Mutations in an antibody Fv against a clostridial carrier-like protein

The target was the putative Se/S carrier protein-like domain-containing protein from Clostridium: MISVQYYIVTFINTHEAIKAESEAKKVDMKFNVIPTPTQISKSCGISLKVDEENMPKIYELIEADKIVYKNIYYKNENNEIEVIK

The starting Fv, numbered sequentially along each chain, was: VH: DVQLQESGPSLVKPSQTLSLTCSVTGDSDIIGLWSWIRKFPGNRLEYMGYVLIFGSASYNPSLKSRISITRDTSKNQYYLDLNSVTTEDTATYYCANYLPRYWGQGTLVTVSA VL: DIVLTQSPATLSVTPGNSVSLSCRASQSVTFLLHWYQQKSHESPRLLIKATSFLASGIPSRFSGSGSGTDFTLSINSVETEDFGMYFCQQSRSTPLTFGGGTKLEIK

Folding the sequences together gives this model.
């Protein structure tokens, strides 16, 4: 069953979110820009929605200092949001 | 820092399954992206595959029907099973993270009758 | 599969001189090209990630450049500790692949 499971990458500010979008596009990874879910506080209102299969690219960009994130969350099959990082 | 250590047999007979364990210790600064890489005699490296946090794996197509990479999060271990080995599978096997920055020390596995 | 071709296969250099190692990809890897060093009886060591980003603890005499299909690892003023094998690796597409390596040896 394909559920609405995915990762949410959040940012401290809009600058870092825009940079992250740009870097993700450069490597042609699949992602969506979404409004940050209201359950998540103290983050910029823009986040990246990323499938599990594309998360290796996110970690690679983080390790190469191409993007700077605030937190990584996982939205499970029960619509619950868990902090991963 | 993260430390990785391979364990398993150093000698396997042809047609058997090669089974290795990677034990992960230390501070983890990344989420569960662990891989197996092997180095053949003659210095050729092959990226065999990796396993994701929730158990999905990606395998090199050259090994697809023979390879399984699995994990046990309660033990901080992940595993390589390579079926139906031949002498051409003789190599040093490394466990490592995905983009590998952290490598185990490697374990030589010889496939011989 | 993306094939990475490294050249030369062997490079002899006198310590103190500078060298460049080439890695060519069979198709574009964007900037997702990484460099590793492996000395005898050791595990590989990450030198450069994402074309040009120096890994933690790696001396500044190492640098990387290139894009798309053509990449270069440069070592300015080679030191005796730099001799060994050098591999490139791409992470643009699965399966992830390594180049065949360049052996850097003392002249």
């Amino acid at each position: 069953m394909i559920s609405v499971q995915y990762y949410i990458v959040t940012f401290i500010n809009t600058h870092e979110a825009i940079k992250a979008e740009s870097e993700a596009k450069k490597v042609d990874m699949k992602f969506n820009v979404i409004p940050t879910p209201t359950q998540i506080s103290k983050s910029c209102g823009i986040s990246l929605k990323v499938d599990e299969e594309n998360m290796p690219k996110i970690y690679e960009l983080i390790e190469a200092d191409k993007i700077v994130y605030k937190n990584i969350y996982y939205k499970n099959e029960n619509n619950e949001i868990e902090v991963i990082k | 820092d993260v430390q990785l250590q391979e364990s398993g047999p150093s000698l396997v007979k042809p047609s058997q399954t090669l089974s290795l364990t990677c034990s992960v210790t230390g501070d983890s600064d990344i989420i569960g992206l662990w891989s197996w890489i092997r180095k053949f005699p003659g210095n050729r490296l092959e990226y065999m595959g990796y396993v994701l946090i929730f158990g999905s794996a990606s395998y090199n197509p050259s090994l697809k029907s023979r390879i399984s990479i699995t994990r046990d999060t309660s033990k901080n271990q992940y595993y390589l099973d390579l079926n139906s080995v031949t002498t051409e599978d003789t190599a040093t096997y490394y466990c490592a993270n995905y983009l590998p920055r952290y490598w185990g020390q490697g374990t030589l596995v010889t496939v011989s009758a | 599969d993306i094939v990475l071709t490294q050249s030369p296969a062997t490079l002899s250099v006198t310590p103190g001189n500078s060298v460049s190692l080439s890695c060519r990809a069979s198709q574009s890897v964007t900037f997702l090209l990484h460099w590793y060093q492996q000395k005898s009886h050791e595990s590989p060591r990450l030198l450069i990630k994402a074309t040009s980003f120096l890994a933690s603890g790696i001396p500044s005499r190492f640098s990387g450049s290139g894009s798309g299909t053509d990449f270069t690892l440069s070592i300015n003023s080679v030191e005796t500790e730099d001799f060994g094998m050098y591999f490139c690796q791409q992470s643009r597409s699965t399966p992830l692949t390594f180049g065949g390596g360049t052996k850097l040896e003392i002249k």

All structures and effects were computed rather than measured, each effect by comparing predicted interfaces.

The first variant changed D to K at heavy-chain position 29 and I to T at heavy-chain position 30, and was expected to make little difference. Both original residues only grazed target K85, and neither replacement held a steady contact, suggesting a tolerant edge of the interface.

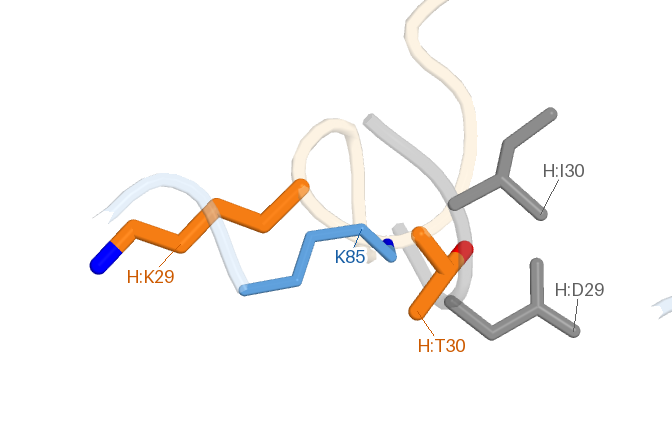
Heavy-chain D to K at position 29 and I to T at position 30 near target K85, with the old binder laid onto the new pose (old side chains gray, new orange, target residues blue). Here and below, any dashes link polar atoms that lie close in one sampled model; only those that persist from model to model count as bonds in the text.

Mutating S to A at light-chain position 91 was expected to be neutral. The serine had hydrogen-bonded to target E60, whereas alanine simply rested against it. A new hydrogen bond from heavy-chain Y98 to target E63 may have compensated. The parent sequence, the best design so far, was kept.

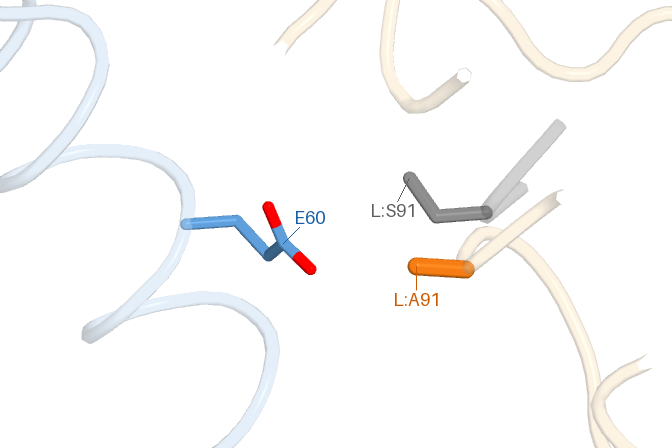
Light-chain S to A at position 91, with target E60.

Together, Y to F at heavy-chain position 50 and F to W at heavy-chain position 54 were expected to hurt greatly. The variant could not be placed reliably on the target. Y50 had only brushed target P56, but F54 had lain against target Y7, E52 and Y74 and made a backbone hydrogen bond to E52. The larger, rigid tryptophan may have fitted poorly, although neither mutation was tested alone.

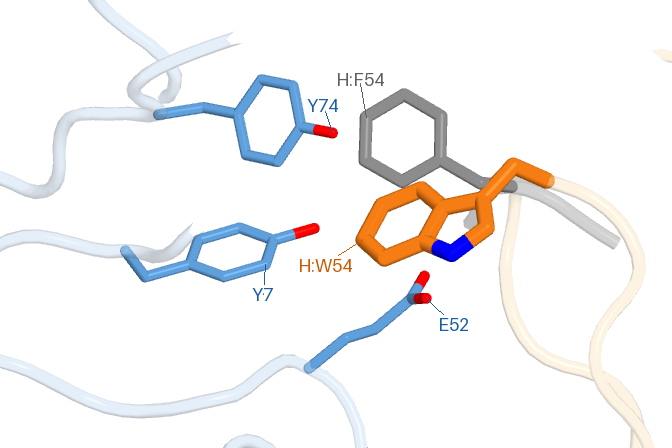
Heavy-chain F to W at position 54, laid onto the parent's pose, with target Y7, E52 and Y74.

Y to R at heavy-chain position 98, with S to D at light-chain position 91, was also expected to hurt severely. No dependable binding mode emerged. Y98 had made glancing contact with target P56 and E60. Aspartate at 91 would replace a hydrogen-bond donor with a negative charge beside E60, a plausible source of repulsion, though the arginine may have contributed.

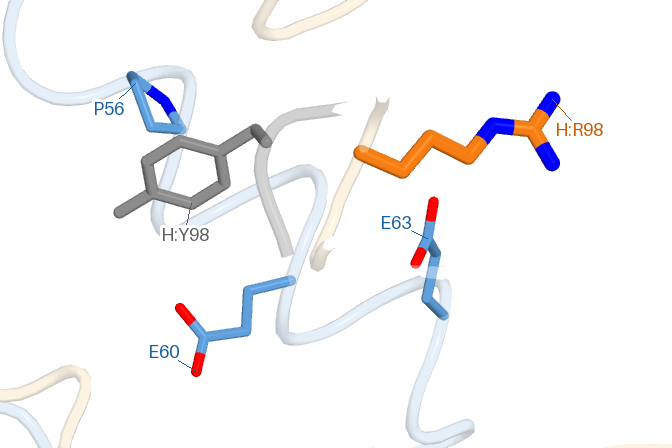
Heavy-chain Y to R at position 98, laid onto the parent's pose, with target P56, E60 and E63.

The single mutation of F to I at light-chain position 31 was expected to hurt. In this first light-chain loop, phenylalanine spanned target V27, L61 and K66, while isoleucine reached only V27. The patch appeared to need the breadth of a ring as well as a nonpolar side chain.

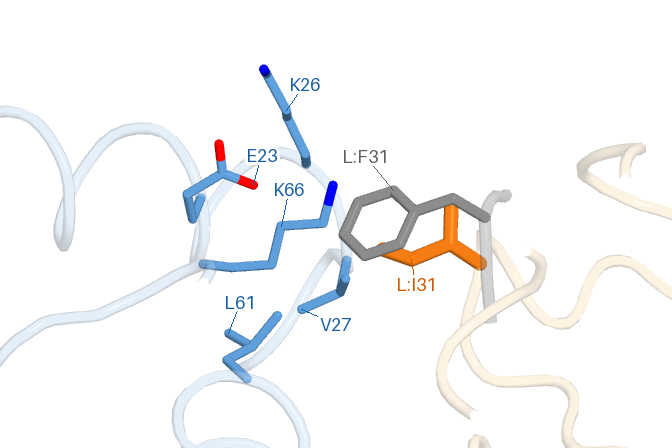
Light-chain F to I at position 31, with target E23, K26, V27, L61 and K66.

Combining L to V at light-chain position 32 with S to D at light-chain position 91 was expected to hurt substantially. The variant's position on the target became uncertain. L32 had nestled against target V27, K57 and E60, which the shorter valine might struggle to reach, and an acid beside E60 was again a suspect.

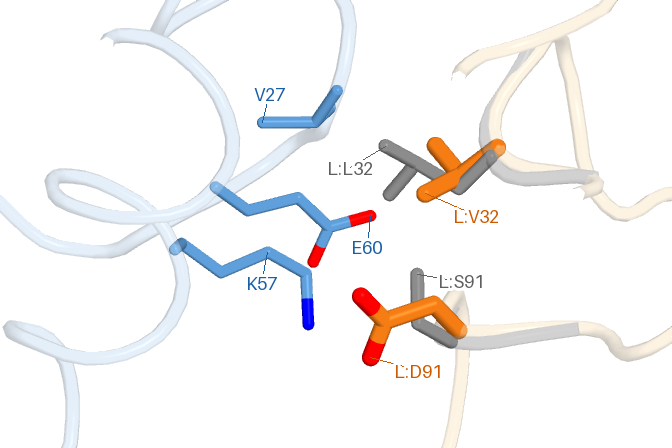
Light-chain L to V at position 32 and S to D at position 91, laid onto the parent's pose, with target V27, K57 and E60.

A variant with T to K at light-chain position 30 and S to A at light-chain position 91 was expected to hurt. Its placement was unreliable too. Because the alanine alone had been tolerated, the lysine or the pairing was probably responsible. T30 had lain at the margin of target K26 and V27, where another positive charge could be repelled.

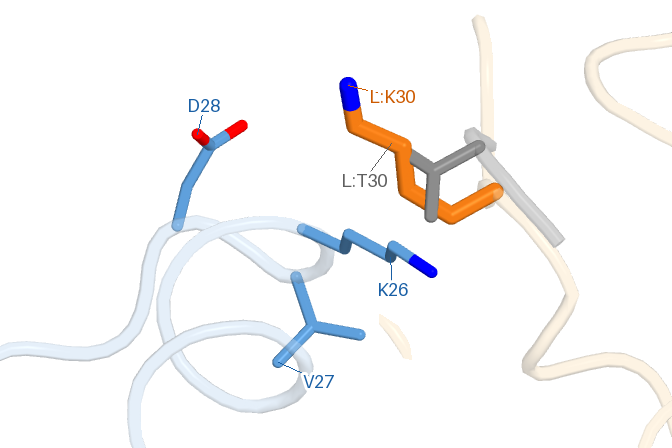
Light-chain T to K at position 30, with target K26, V27 and D28.

Changing F to P at light-chain position 53 was expected neither to help nor to hurt. The ring had covered target A64, which proline scarcely reached, and hydrogen bonds elsewhere to target E52 and E60 were lost. The contacts did not explain this tolerance, but the ring seemed dispensable. The starting design remained the parent sequence.

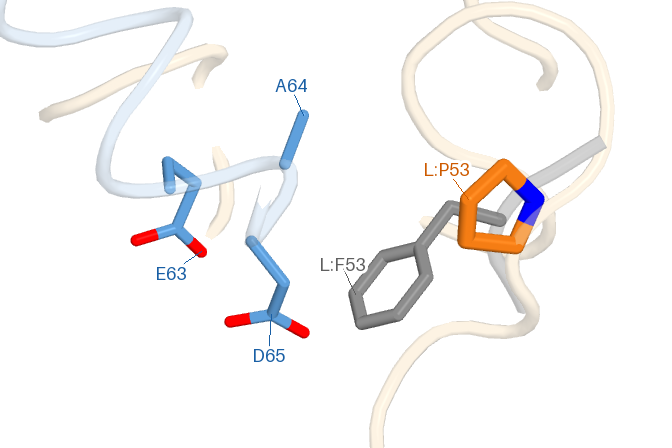
Light-chain F to P at position 53, with target E63, A64 and D65.

D to N at heavy-chain position 29 and F to L at light-chain position 31 were jointly expected to hurt. N29 gained a backbone hydrogen bond to target K85, but L31 kept none of the ring's contacts, and heavy-chain F54 lost its hold on target E52. The earlier isoleucine result made the missing ring the likelier cause.

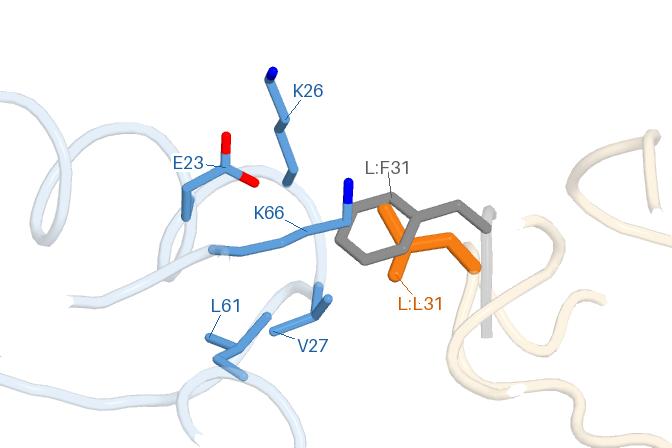
Light-chain F to L at position 31, with target E23, K26, V27, L61 and K66.

Mutating F to R at heavy-chain position 54 was expected to help greatly. In the second heavy-chain loop, arginine preserved the backbone hydrogen bond to target E52 and the packing against E52 and Y74. It gave up target Y7 but formed a salt bridge with target E82. A long, flexible, positive side chain apparently suited an aromatic surface flanked by acids. Although light-chain H34 lost its hydrogen bond to target E60, this variant became the parent sequence.

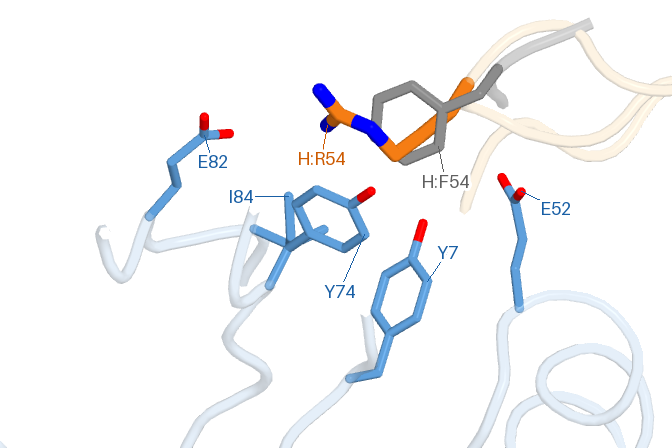
Heavy-chain F to R at position 54, with target Y7, E52, Y74, E82 and I84.

From this parent, R to V at heavy-chain position 54 was expected to hurt badly. Valine touched only target Y74, losing both E52 and E82, which supported a need for reach and charge. A new salt bridge from heavy-chain R101 to target E63 did not make up the loss.

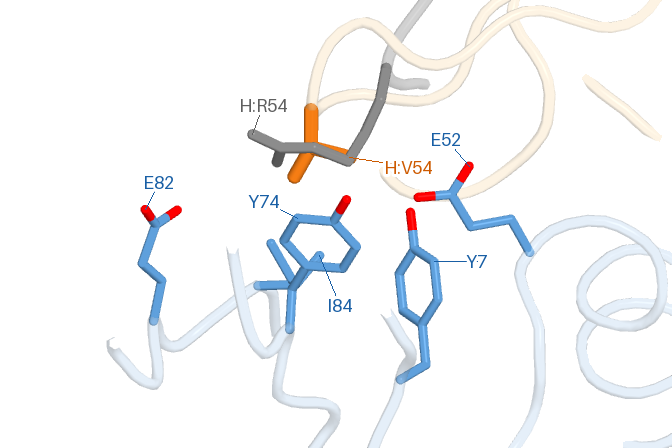
Heavy-chain R to V at position 54, with target Y7, E52, Y74, E82 and I84.

F to L at light-chain position 31, paired with S to D at light-chain position 91, was expected to hurt heavily. The complex could not be modelled with confidence. The mutations removed a ring that now also reached target K26 and put an acid where serine had bonded to target K57 and E60. Either could have contributed.

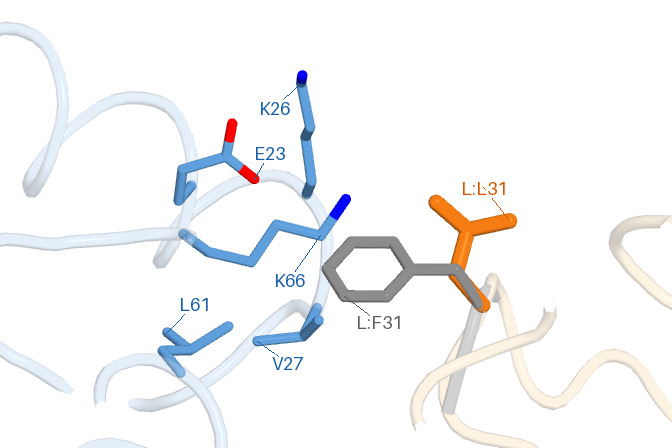
Light-chain F to L at position 31, laid onto the parent's pose, with target E23, K26, V27, L61 and K66.

Replacing I with R at heavy-chain position 31 was expected to have no appreciable effect. Isoleucine had leaned on target Y59, whereas arginine sat near the like charge of target K85. The contacts did not show why this cost so little, and the mutation was not retained.

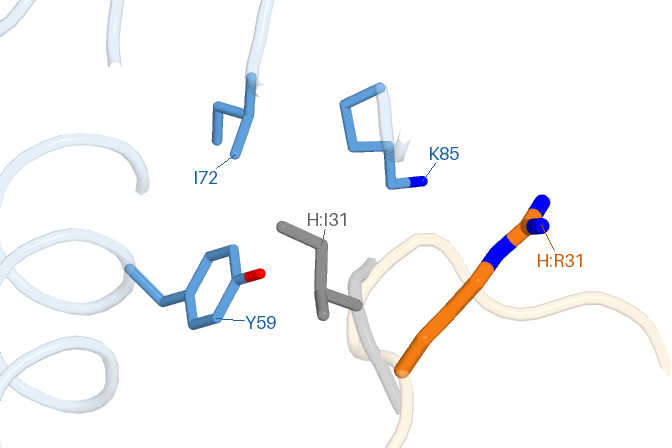
Heavy-chain I to R at position 31, with target Y59, I72 and K85.

R to L at heavy-chain position 54, with H to N at light-chain position 34, was expected to hurt considerably. Leucine met target Y7 and Y74 but bonded to neither E52 nor E82. Position 34 only skimmed target E60 before and after, so the loss of arginine probably dominated.

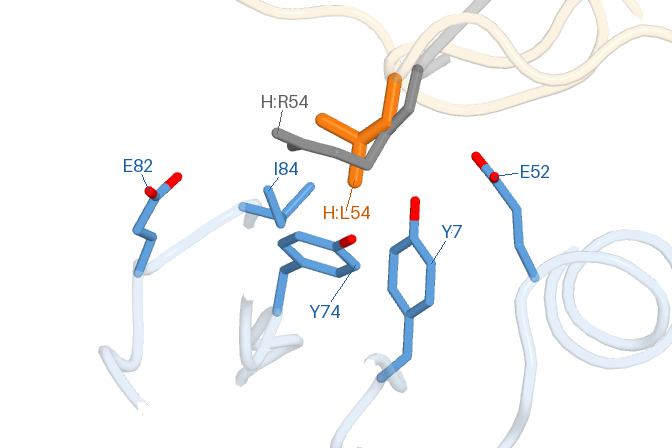
Heavy-chain R to L at position 54, with target Y7, E52, Y74, E82 and I84.

The combination of I to P at heavy-chain position 53 and F to V at light-chain position 53 was expected to help. Both reduced direct contact: proline lost target Y59, while valine lost target D65 and only grazed A64. Heavy-chain R101 gained a salt bridge with target E63, and proline may have stiffened the loop carrying R54, but neither mutation could be credited alone. Both entered the parent sequence.

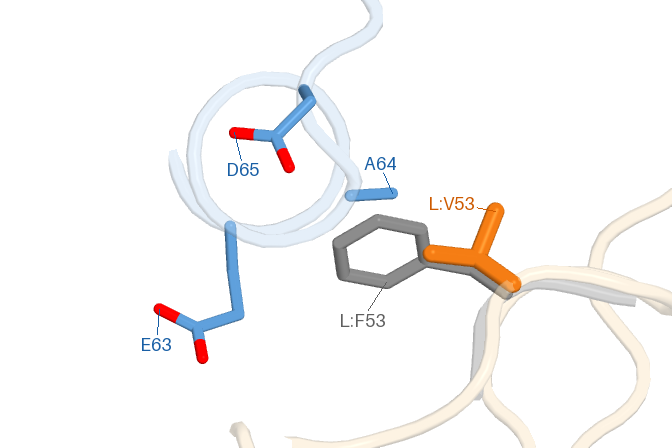
Light-chain F to V at position 53, with target E63, A64 and D65.

Changing R to Y at light-chain position 92 was expected to help as well. In the third light-chain loop, arginine had formed a salt bridge with target D28. Tyrosine both hydrogen-bonded to D28 and lay against it, and kept the backbone hydrogen bond to target K57. A neutral ring may have fitted better beside that lysine while still offering the acid a donor. The mutation was carried forward.

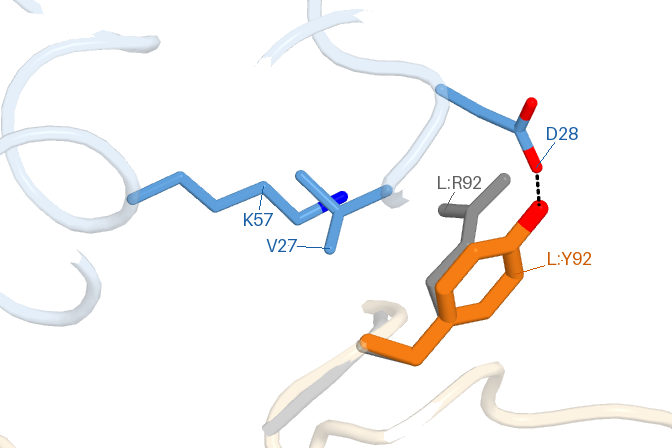
Light-chain R to Y at position 92, with target V27, D28 and K57.

R to K at heavy-chain position 101 was expected to change little. Lysine hardly reached target E63, so the arginine's salt bridge seemed to contribute only marginally. The parent sequence was retained.

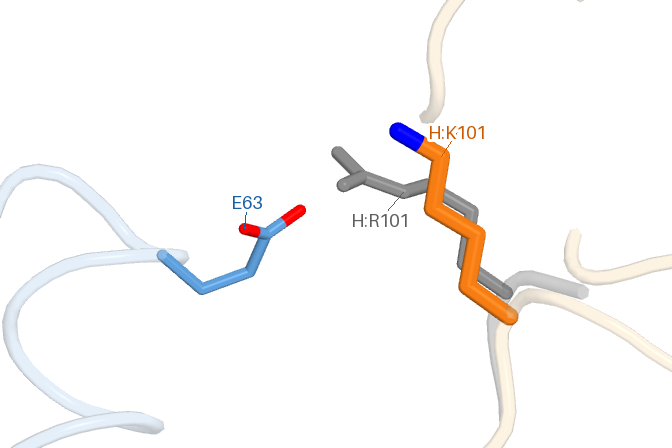
Heavy-chain R to K at position 101, with target E63.

The best design carried heavy-chain P53 and R54 and light-chain V53 and Y92. It had a confidently modelled interface and was expected to bind much better than the starting Fv. Its sequence was: VH: DVQLQESGPSLVKPSQTLSLTCSVTGDSDIIGLWSWIRKFPGNRLEYMGYVLPRGSASYNPSLKSRISITRDTSKNQYYLDLNSVTTEDTATYYCANYLPRYWGQGTLVTVSA VL: DIVLTQSPATLSVTPGNSVSLSCRASQSVTFLLHWYQQKSHESPRLLIKATSVLASGIPSRFSGSGSGTDFTLSINSVETEDFGMYFCQQSYSTPLTFGGGTKLEIK

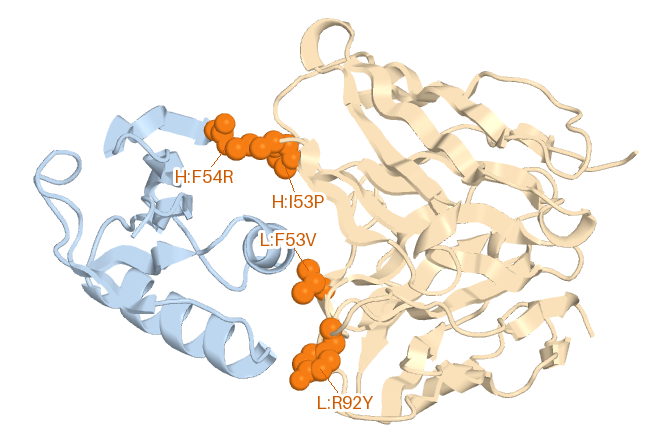
The final complex, with the target pale blue, the binder pale orange and side chains that differ from the start as orange spheres.

Overall, the predictions favored a long, positive side chain at heavy-chain position 54, lying against target E52 and Y74 and reaching E82. They favored an aromatic ring at light-chain position 31, over target V27, L61 and K66, and tyrosine at light-chain position 92, against target D28. Between these sites, heavy-chain L33 and L52 covered target P56 and light-chain L32 met target V27 and K57, though their separate contributions were untested. Small, uncharged residues suited light-chain position 91 beside target E60, and heavy-chain P53 and light-chain V53 were favored as a pair. The predictions argued against aliphatic replacements at heavy-chain 54 or light-chain 31 and, from combined mutations only, against tryptophan at heavy-chain 54, aspartate at light-chain 91 and lysine at light-chain 30.